Mutating a minibinder against a putative actinomycete oxidoreductase

The target, a putative oxidoreductase from Actinomycetes: MTALDVRADAARPPRDQFDSNLFRDVLGRFCSGVVVITASSSGENVGMTCQSFMSMSLDPPLVAFAPAATSSTYPTIRDSGSFAVNVLSSTQSATALGFARRGIDRFADARWHLGVTGAPLLDDAVAHIECELYAEHTVGDHYLSVGRVLALDGHPDAEPLLFFRSAFGAWSATSQNAGSHSATSQSATSHGATSHEERS

The starting design, a 75-residue minibinder: SLVERYKAEFAREVEADPDNLEEVLERFVERHPDEEGLEGAIELLAERLDGSPVAEDYYVKQARELFAEARRRAA

In silico complex, binder last:
């Protein structure tokens, strides 16, 4: 770009610099897990599917997710002031789709149990993270909802549900072959250097 | 408009068979493989999927692939 030609080439400002299909295609190449955010409000369980989940802070312990401003469920989660993050397992793609449906009882076919905060926790998830609402920001057509972690638990034998290019997928651990694949990295050099440098 | 009529037809079929959304979509695209059918399906899916990019992206991808397949078979 030759010094951003402002004279002639801007016949009109671009309104749609990105075709929405192109935008979704490119952003979908960032693989993510899938979560369901759950809460209990006035004795009623609610939940919503989300992929925009991230760790935010260790001290204080914070996580975040980004619900659409049009979500019919997020206002109830916000008003309850607490929620759980259910990190879905590879067996839960139907769960992910079901917690996105309007006009159905999302919990009718779900197995769940109460967490220590009273939030409903979906069975078979790879992890549960129970939060209180910490902060909320409006970011374009979404909110950024920040939760302070009150309790968490992971299930080390479970495999995650992945989402990539608008399709569900499974994780494959080609580099996690038991110690035998690490013949070079099992060399005494890496372990020997660490043990000789450690003077405790 | 034709998009609105197709959207309403798809809505009725989803309500008649709510547990089988993928199968309902497959049948609908086969009957209406044109751009108006696809647009009607996408609009209804956006209404029925609660602002969830995961579910919306998944079903929109399925619809576009089914539409492309239906066009290839007609060629």

The site has a polar side and a hydrophobic side. On the first, the binder's Asp50 sits among target loops carrying Ser72, Arg102 and Arg106, with Arg101 nearby. On the second, the binder's fourth helix lies across the target's Leu97, Phe163 and Phe168, flanked by Arg24. Every structure and verdict on binding here is computed, and none is measured. We compare each mutant with the template, the best design so far.

Mutant 1. Asparagine in place of the binder's Asp57 leaves predicted binding about the same. In the fourth helix, the aspartate forms a salt bridge with the target's Arg24 and rests against Phe163 and Ser166. Asparagine lets go of Ser166 but still touches Phe163 and hydrogen-bonds to Arg24, so the charge seems dispensable. We keep the template.

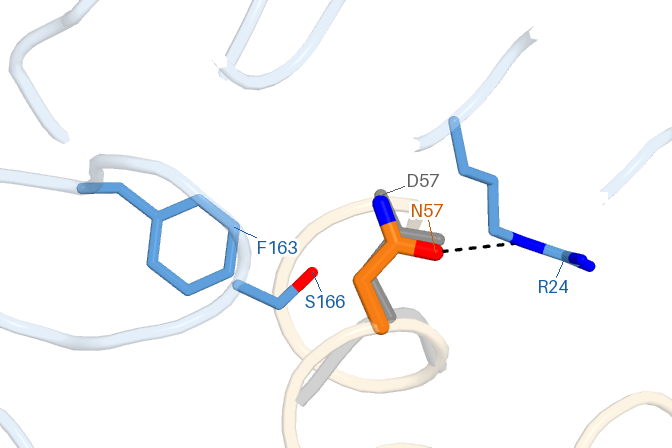
Asparagine (orange) in place of Asp57 (gray), with the target's Arg24, Phe163 and Ser166 in blue. Throughout, dashed lines are the polar contacts of just the one model drawn; only those that persist from model to model count as bonds in the text.

Mutant 2. Phenylalanine in place of Glu56, one position earlier, is predicted to stabilize the complex. A salt bridge to the target's Arg24 gives way to packing against that arginine, and the binder's Glu47 loses a backbone hydrogen bond to Arg102. Aromatic rings pair well with arginine, which may outweigh both losses. This becomes the template.

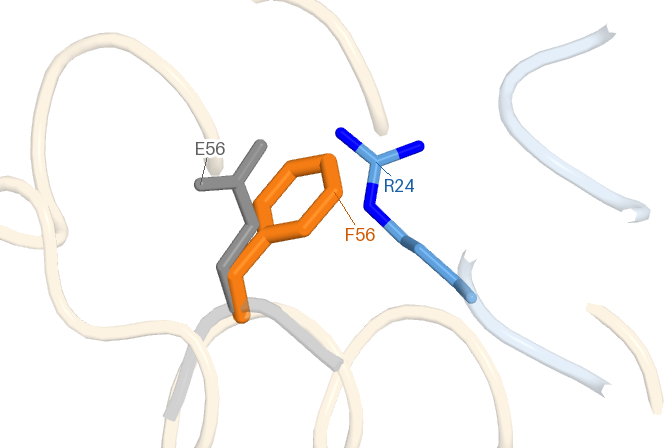
Phenylalanine in place of Glu56, beside the target's Arg24.

Mutant 3. Tryptophan in place of the binder's Asp50 is a large predicted loss. This loop aspartate hydrogen-bonds to the target's Ser72 and Thr73 and forms salt bridges with Arg102 and Arg106. A bulky, uncharged ring cannot reproduce that network, and the mutant has no reliable placement on the target. Asp50 stays.

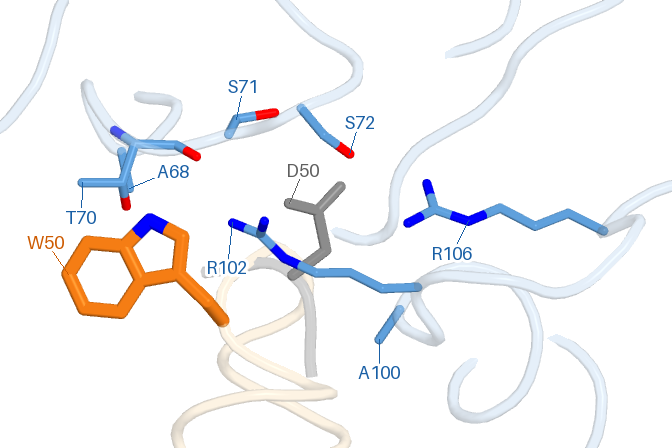
Tryptophan in place of Asp50, overlaid on the template's pose near the target's Ser71, Ser72, Arg102 and Arg106.

Mutant 4. With phenylalanine in place of Asp50, the design is expected to be a much weaker binder, again with an uncertain pose. The smaller ring offers no hydrogen bonds to the target's hydroxyls and no charge to its arginines. Taken together, the two mutants suggest that this spot needs a compact, polar side chain. The template stands.

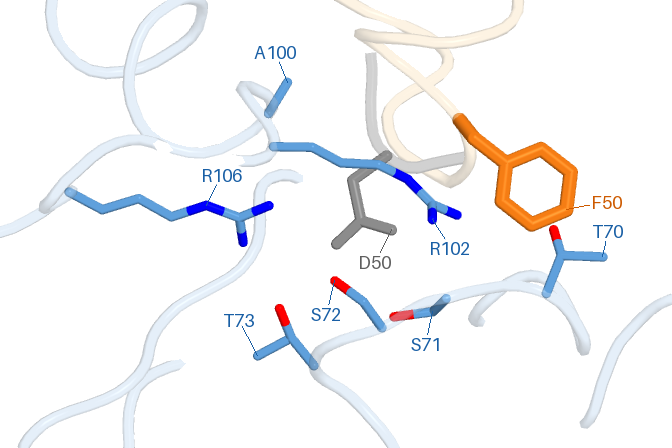
Phenylalanine in place of Asp50, overlaid on the template's pose near the target's Ser72, Thr73, Arg102 and Arg106.

Mutant 5. Phenylalanine in place of Leu21, in the binder's second helix, makes little predicted difference. Both side chains lie against the target's Arg101. Apparently leucine already supplies the nonpolar surface this contact can use, and a ring beside an arginine is no automatic benefit. We retain leucine.

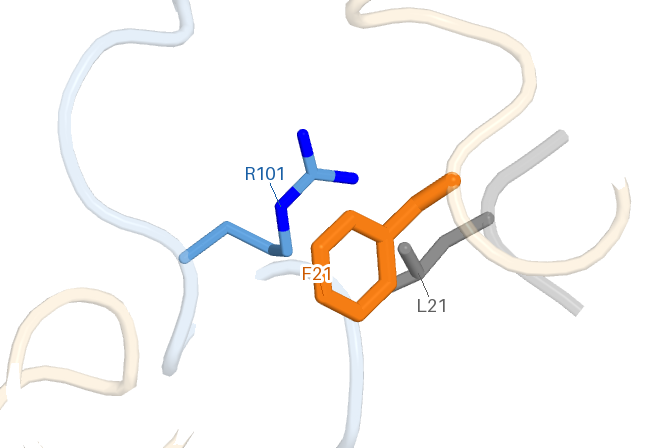
Phenylalanine in place of Leu21, next to the target's Arg101.

Mutant 6. Leucine in place of the binder's Tyr58 is predicted to destabilize the complex severely. From the fourth helix, the tyrosine reaches the target's Leu97, Phe163 and Phe168, whereas the mutant cannot be positioned with confidence. Leucine is hydrophobic too, but its shorter, branched shape may fit this patch poorly. Tyrosine stays.

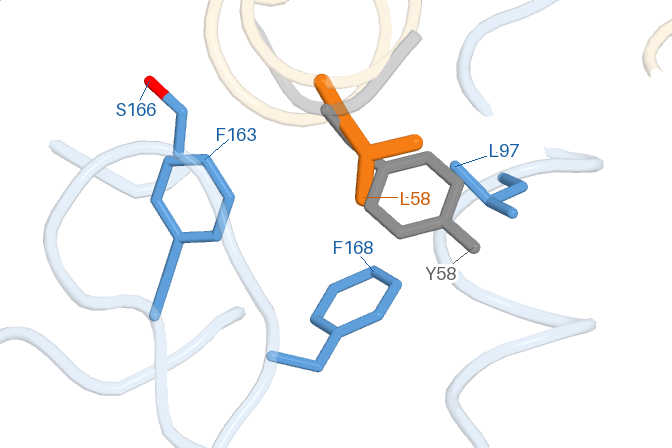
Leucine in place of Tyr58, with the target's Leu97, Phe163, Ser166 and Phe168.

Mutant 7. Tryptophan in place of Glu47, in the binder's third helix, gives a poorer predicted binder. In the template, the glutamate only grazes the target's Arg102, yet with tryptophan the pose becomes doubtful. So faint a contact does not explain the result, though added bulk or lost charge could contribute. We set the mutation aside.

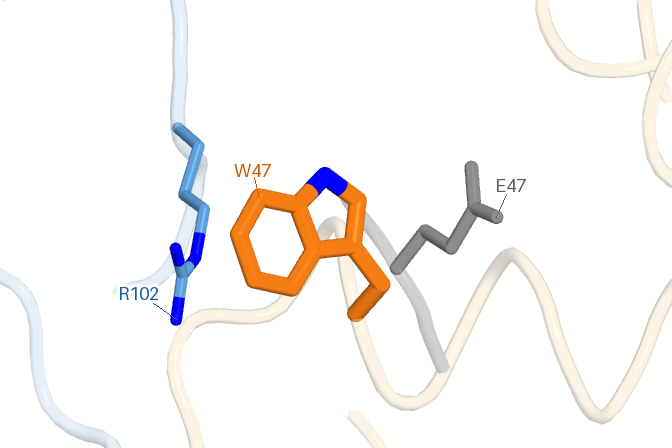
Tryptophan in place of Glu47, near the target's Arg102.

Mutant 8. Isoleucine in place of the neighboring Arg48 is a predicted gain. Either residue makes a backbone-to-backbone hydrogen bond with the target's Arg102, but now the binder's Leu49 also settles against Arg101. That contact may help, as may removing a positive charge near the target's arginines. Ile48 joins Phe56 in the template.

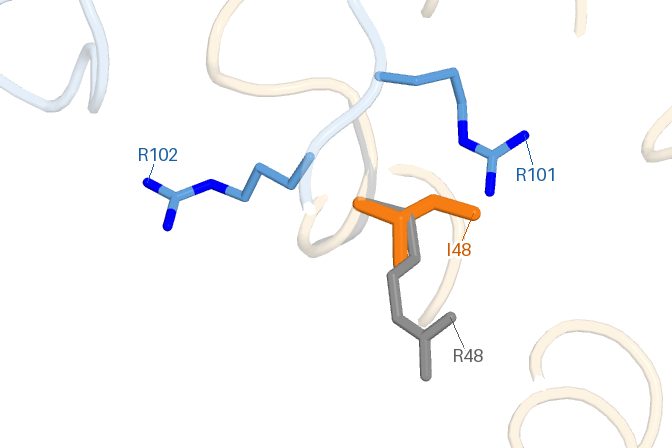
Isoleucine in place of Arg48, with the target's Arg101 and Arg102.

Mutant 9. Glutamate in place of the binder's Asp57 yields a far poorer predicted binder, with no dependable pose. The charge is unchanged, but the side chain is a carbon longer. Since asparagine is tolerated, the space by the target's Arg24, Phe163 and Ser166 seems to select for length more than charge. We keep aspartate.

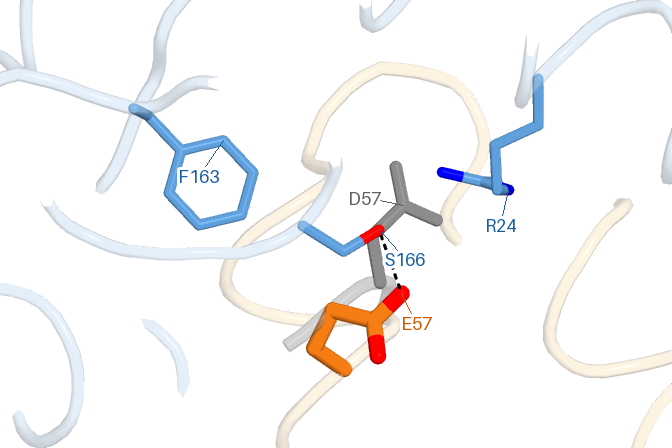
Glutamate in place of Asp57, with the target's Arg24, Phe163 and Ser166.

Mutant 10. Glutamine in place of Tyr59, in the fourth helix, is expected to make a weaker binder. Tyrosine packs against the target's Leu97, which the polar glutamine scarcely reaches. Meanwhile, the target's Arg106 trades its salt bridge with the binder's Asp50 for one with Asp19. Either the thinner packing or that rearrangement could be responsible. Tyr59 remains.

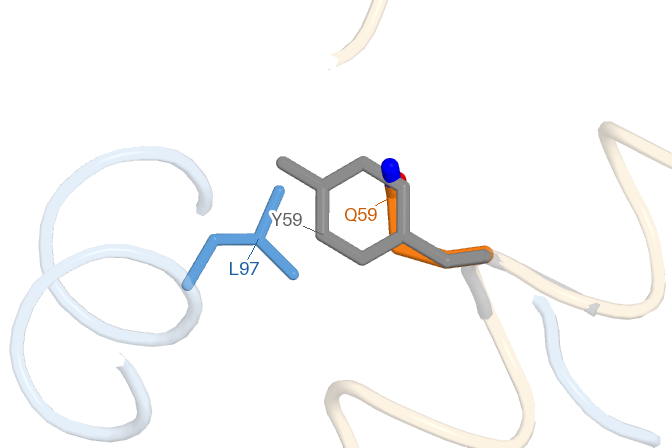
Glutamine in place of Tyr59, beside the target's Leu97.

Mutant 11. Phenylalanine in place of the binder's Tyr58 is predicted to be about neutral. The ring meets the target's Leu97, Phe163 and Phe168 just as before. Only the hydroxyl is missing, so the aromatic ring is probably the part that matters. The template keeps its tyrosine.

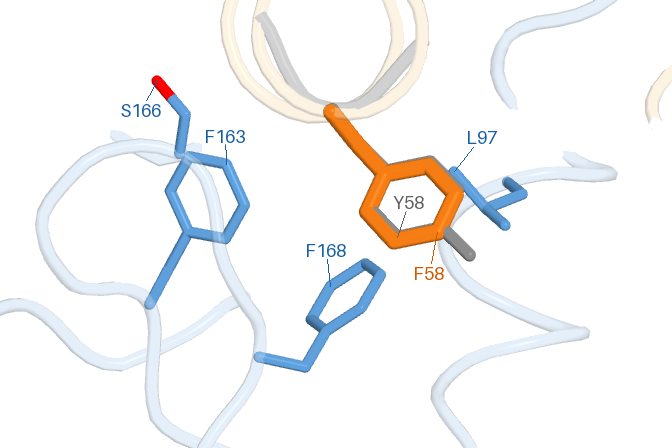
Phenylalanine in place of Tyr58, with the target's Leu97, Phe163, Ser166 and Phe168.

Mutant 12. Glutamine in place of Glu39, in the binder's third helix, brings no clear predicted change. Neither residue makes lasting contact with the target, which is consistent with this charge mattering little to the interface. We do not carry it forward.

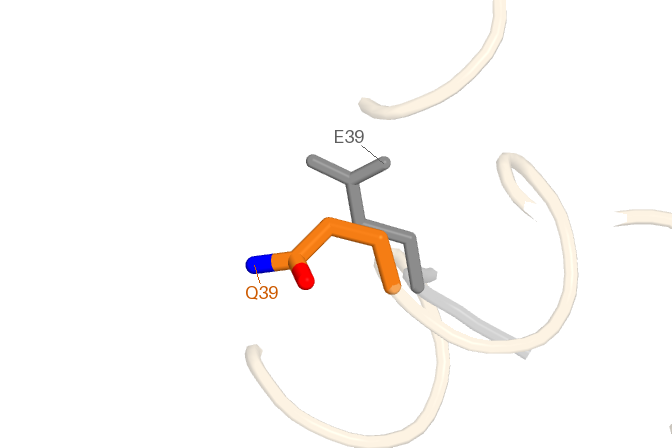
Glutamine in place of Glu39, with no target residue close enough to be drawn.

Mutant 13. Glutamate in place of Pro53, at the start of the binder's fourth helix, is a large predicted gain. Proline merely brushes the target's Gln51, while glutamate hydrogen-bonds to His142, on a target strand. Reaching a new polar partner plausibly accounts for the benefit, and acidic residues also generally suit the first turn of a helix. Glu53 enters the template.

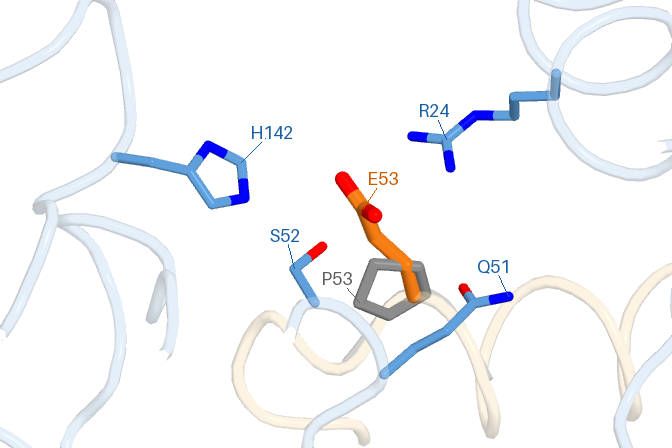
Glutamate in place of Pro53, with the target's Arg24, Gln51, Ser52 and His142.

Mutant 14. Aspartate in place of the binder's Ser52, in the loop just before that helix, is predicted to destabilize the complex. Serine nestles against the target's Ala100, but aspartate finds no steady partner. The binder's Asp50 gains a backbone hydrogen bond with Ala100, apparently too little to compensate. A larger, charged group may fit badly here, so serine stays.

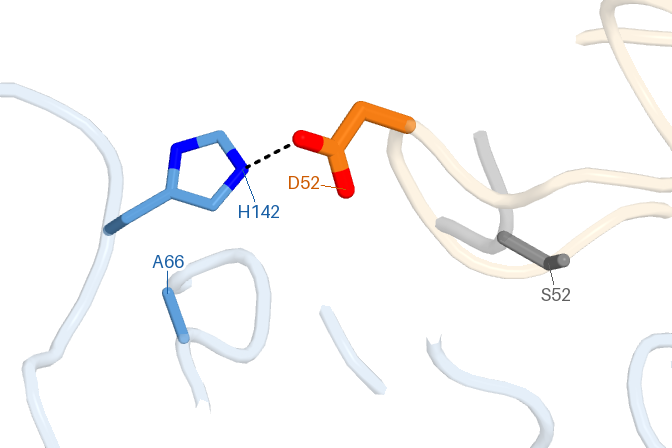
Aspartate in place of Ser52, with the template overlaid on the mutant's pose near the target's Ala66 and His142.

Mutant 15. Serine in place of the binder's Tyr58 is a predicted loss. It still touches the target's Phe163 but gives up Leu97 and Phe168, supporting the idea that a ring is needed to span the patch. The contacts do not explain why serine costs less than leucine. The template is unchanged.

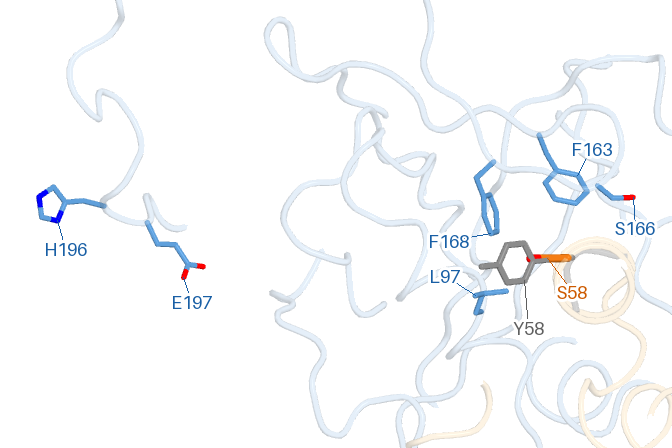
Serine in place of Tyr58, with the target's Leu97, Phe163, Ser166 and Phe168.

The best design overall is mutant 13, which carries isoleucine in place of Arg48, glutamate in place of Pro53 and phenylalanine in place of Glu56. Its interface is modelled with confidence, and it is expected to be a much stronger binder than the starting design.

Its sequence: SLVERYKAEFAREVEADPDNLEEVLERFVERHPDEEGLEGAIELLAEILDGSEVAFDYYVKQARELFAEARRRAA

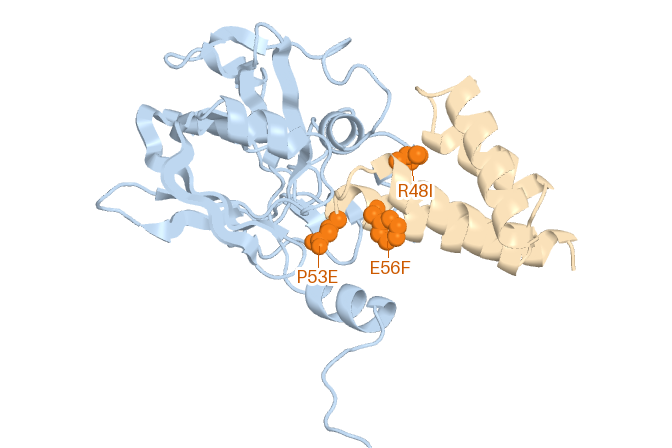
The final complex, with the target in pale blue, the binder in pale orange and the mutated side chains as orange spheres.

So what does this target want? On the polar side, the predictions favor aspartate at binder position 50, engaging the target's Ser72, Thr73, Arg102 and Arg106, and a small serine at 52 against Ala100. They prefer isoleucine to arginine at 48, and accept leucine or phenylalanine at 21, against Arg101.

Along the fourth helix, they favor an aromatic ring at 58, over the target's Leu97, Phe163 and Phe168, and tyrosine at 59, against Leu97. The binder's Val54 shares this hydrophobic patch but is untested. Around the patch, they favor glutamate at 53 for the target's His142, and, for Arg24, phenylalanine at 56 with a short polar residue, aspartate or asparagine, at 57.

The predictions argue against bulky rings at 50, tryptophan at 47, aspartate at 52, the longer glutamate at 57, and giving up the ring at 58 or 59.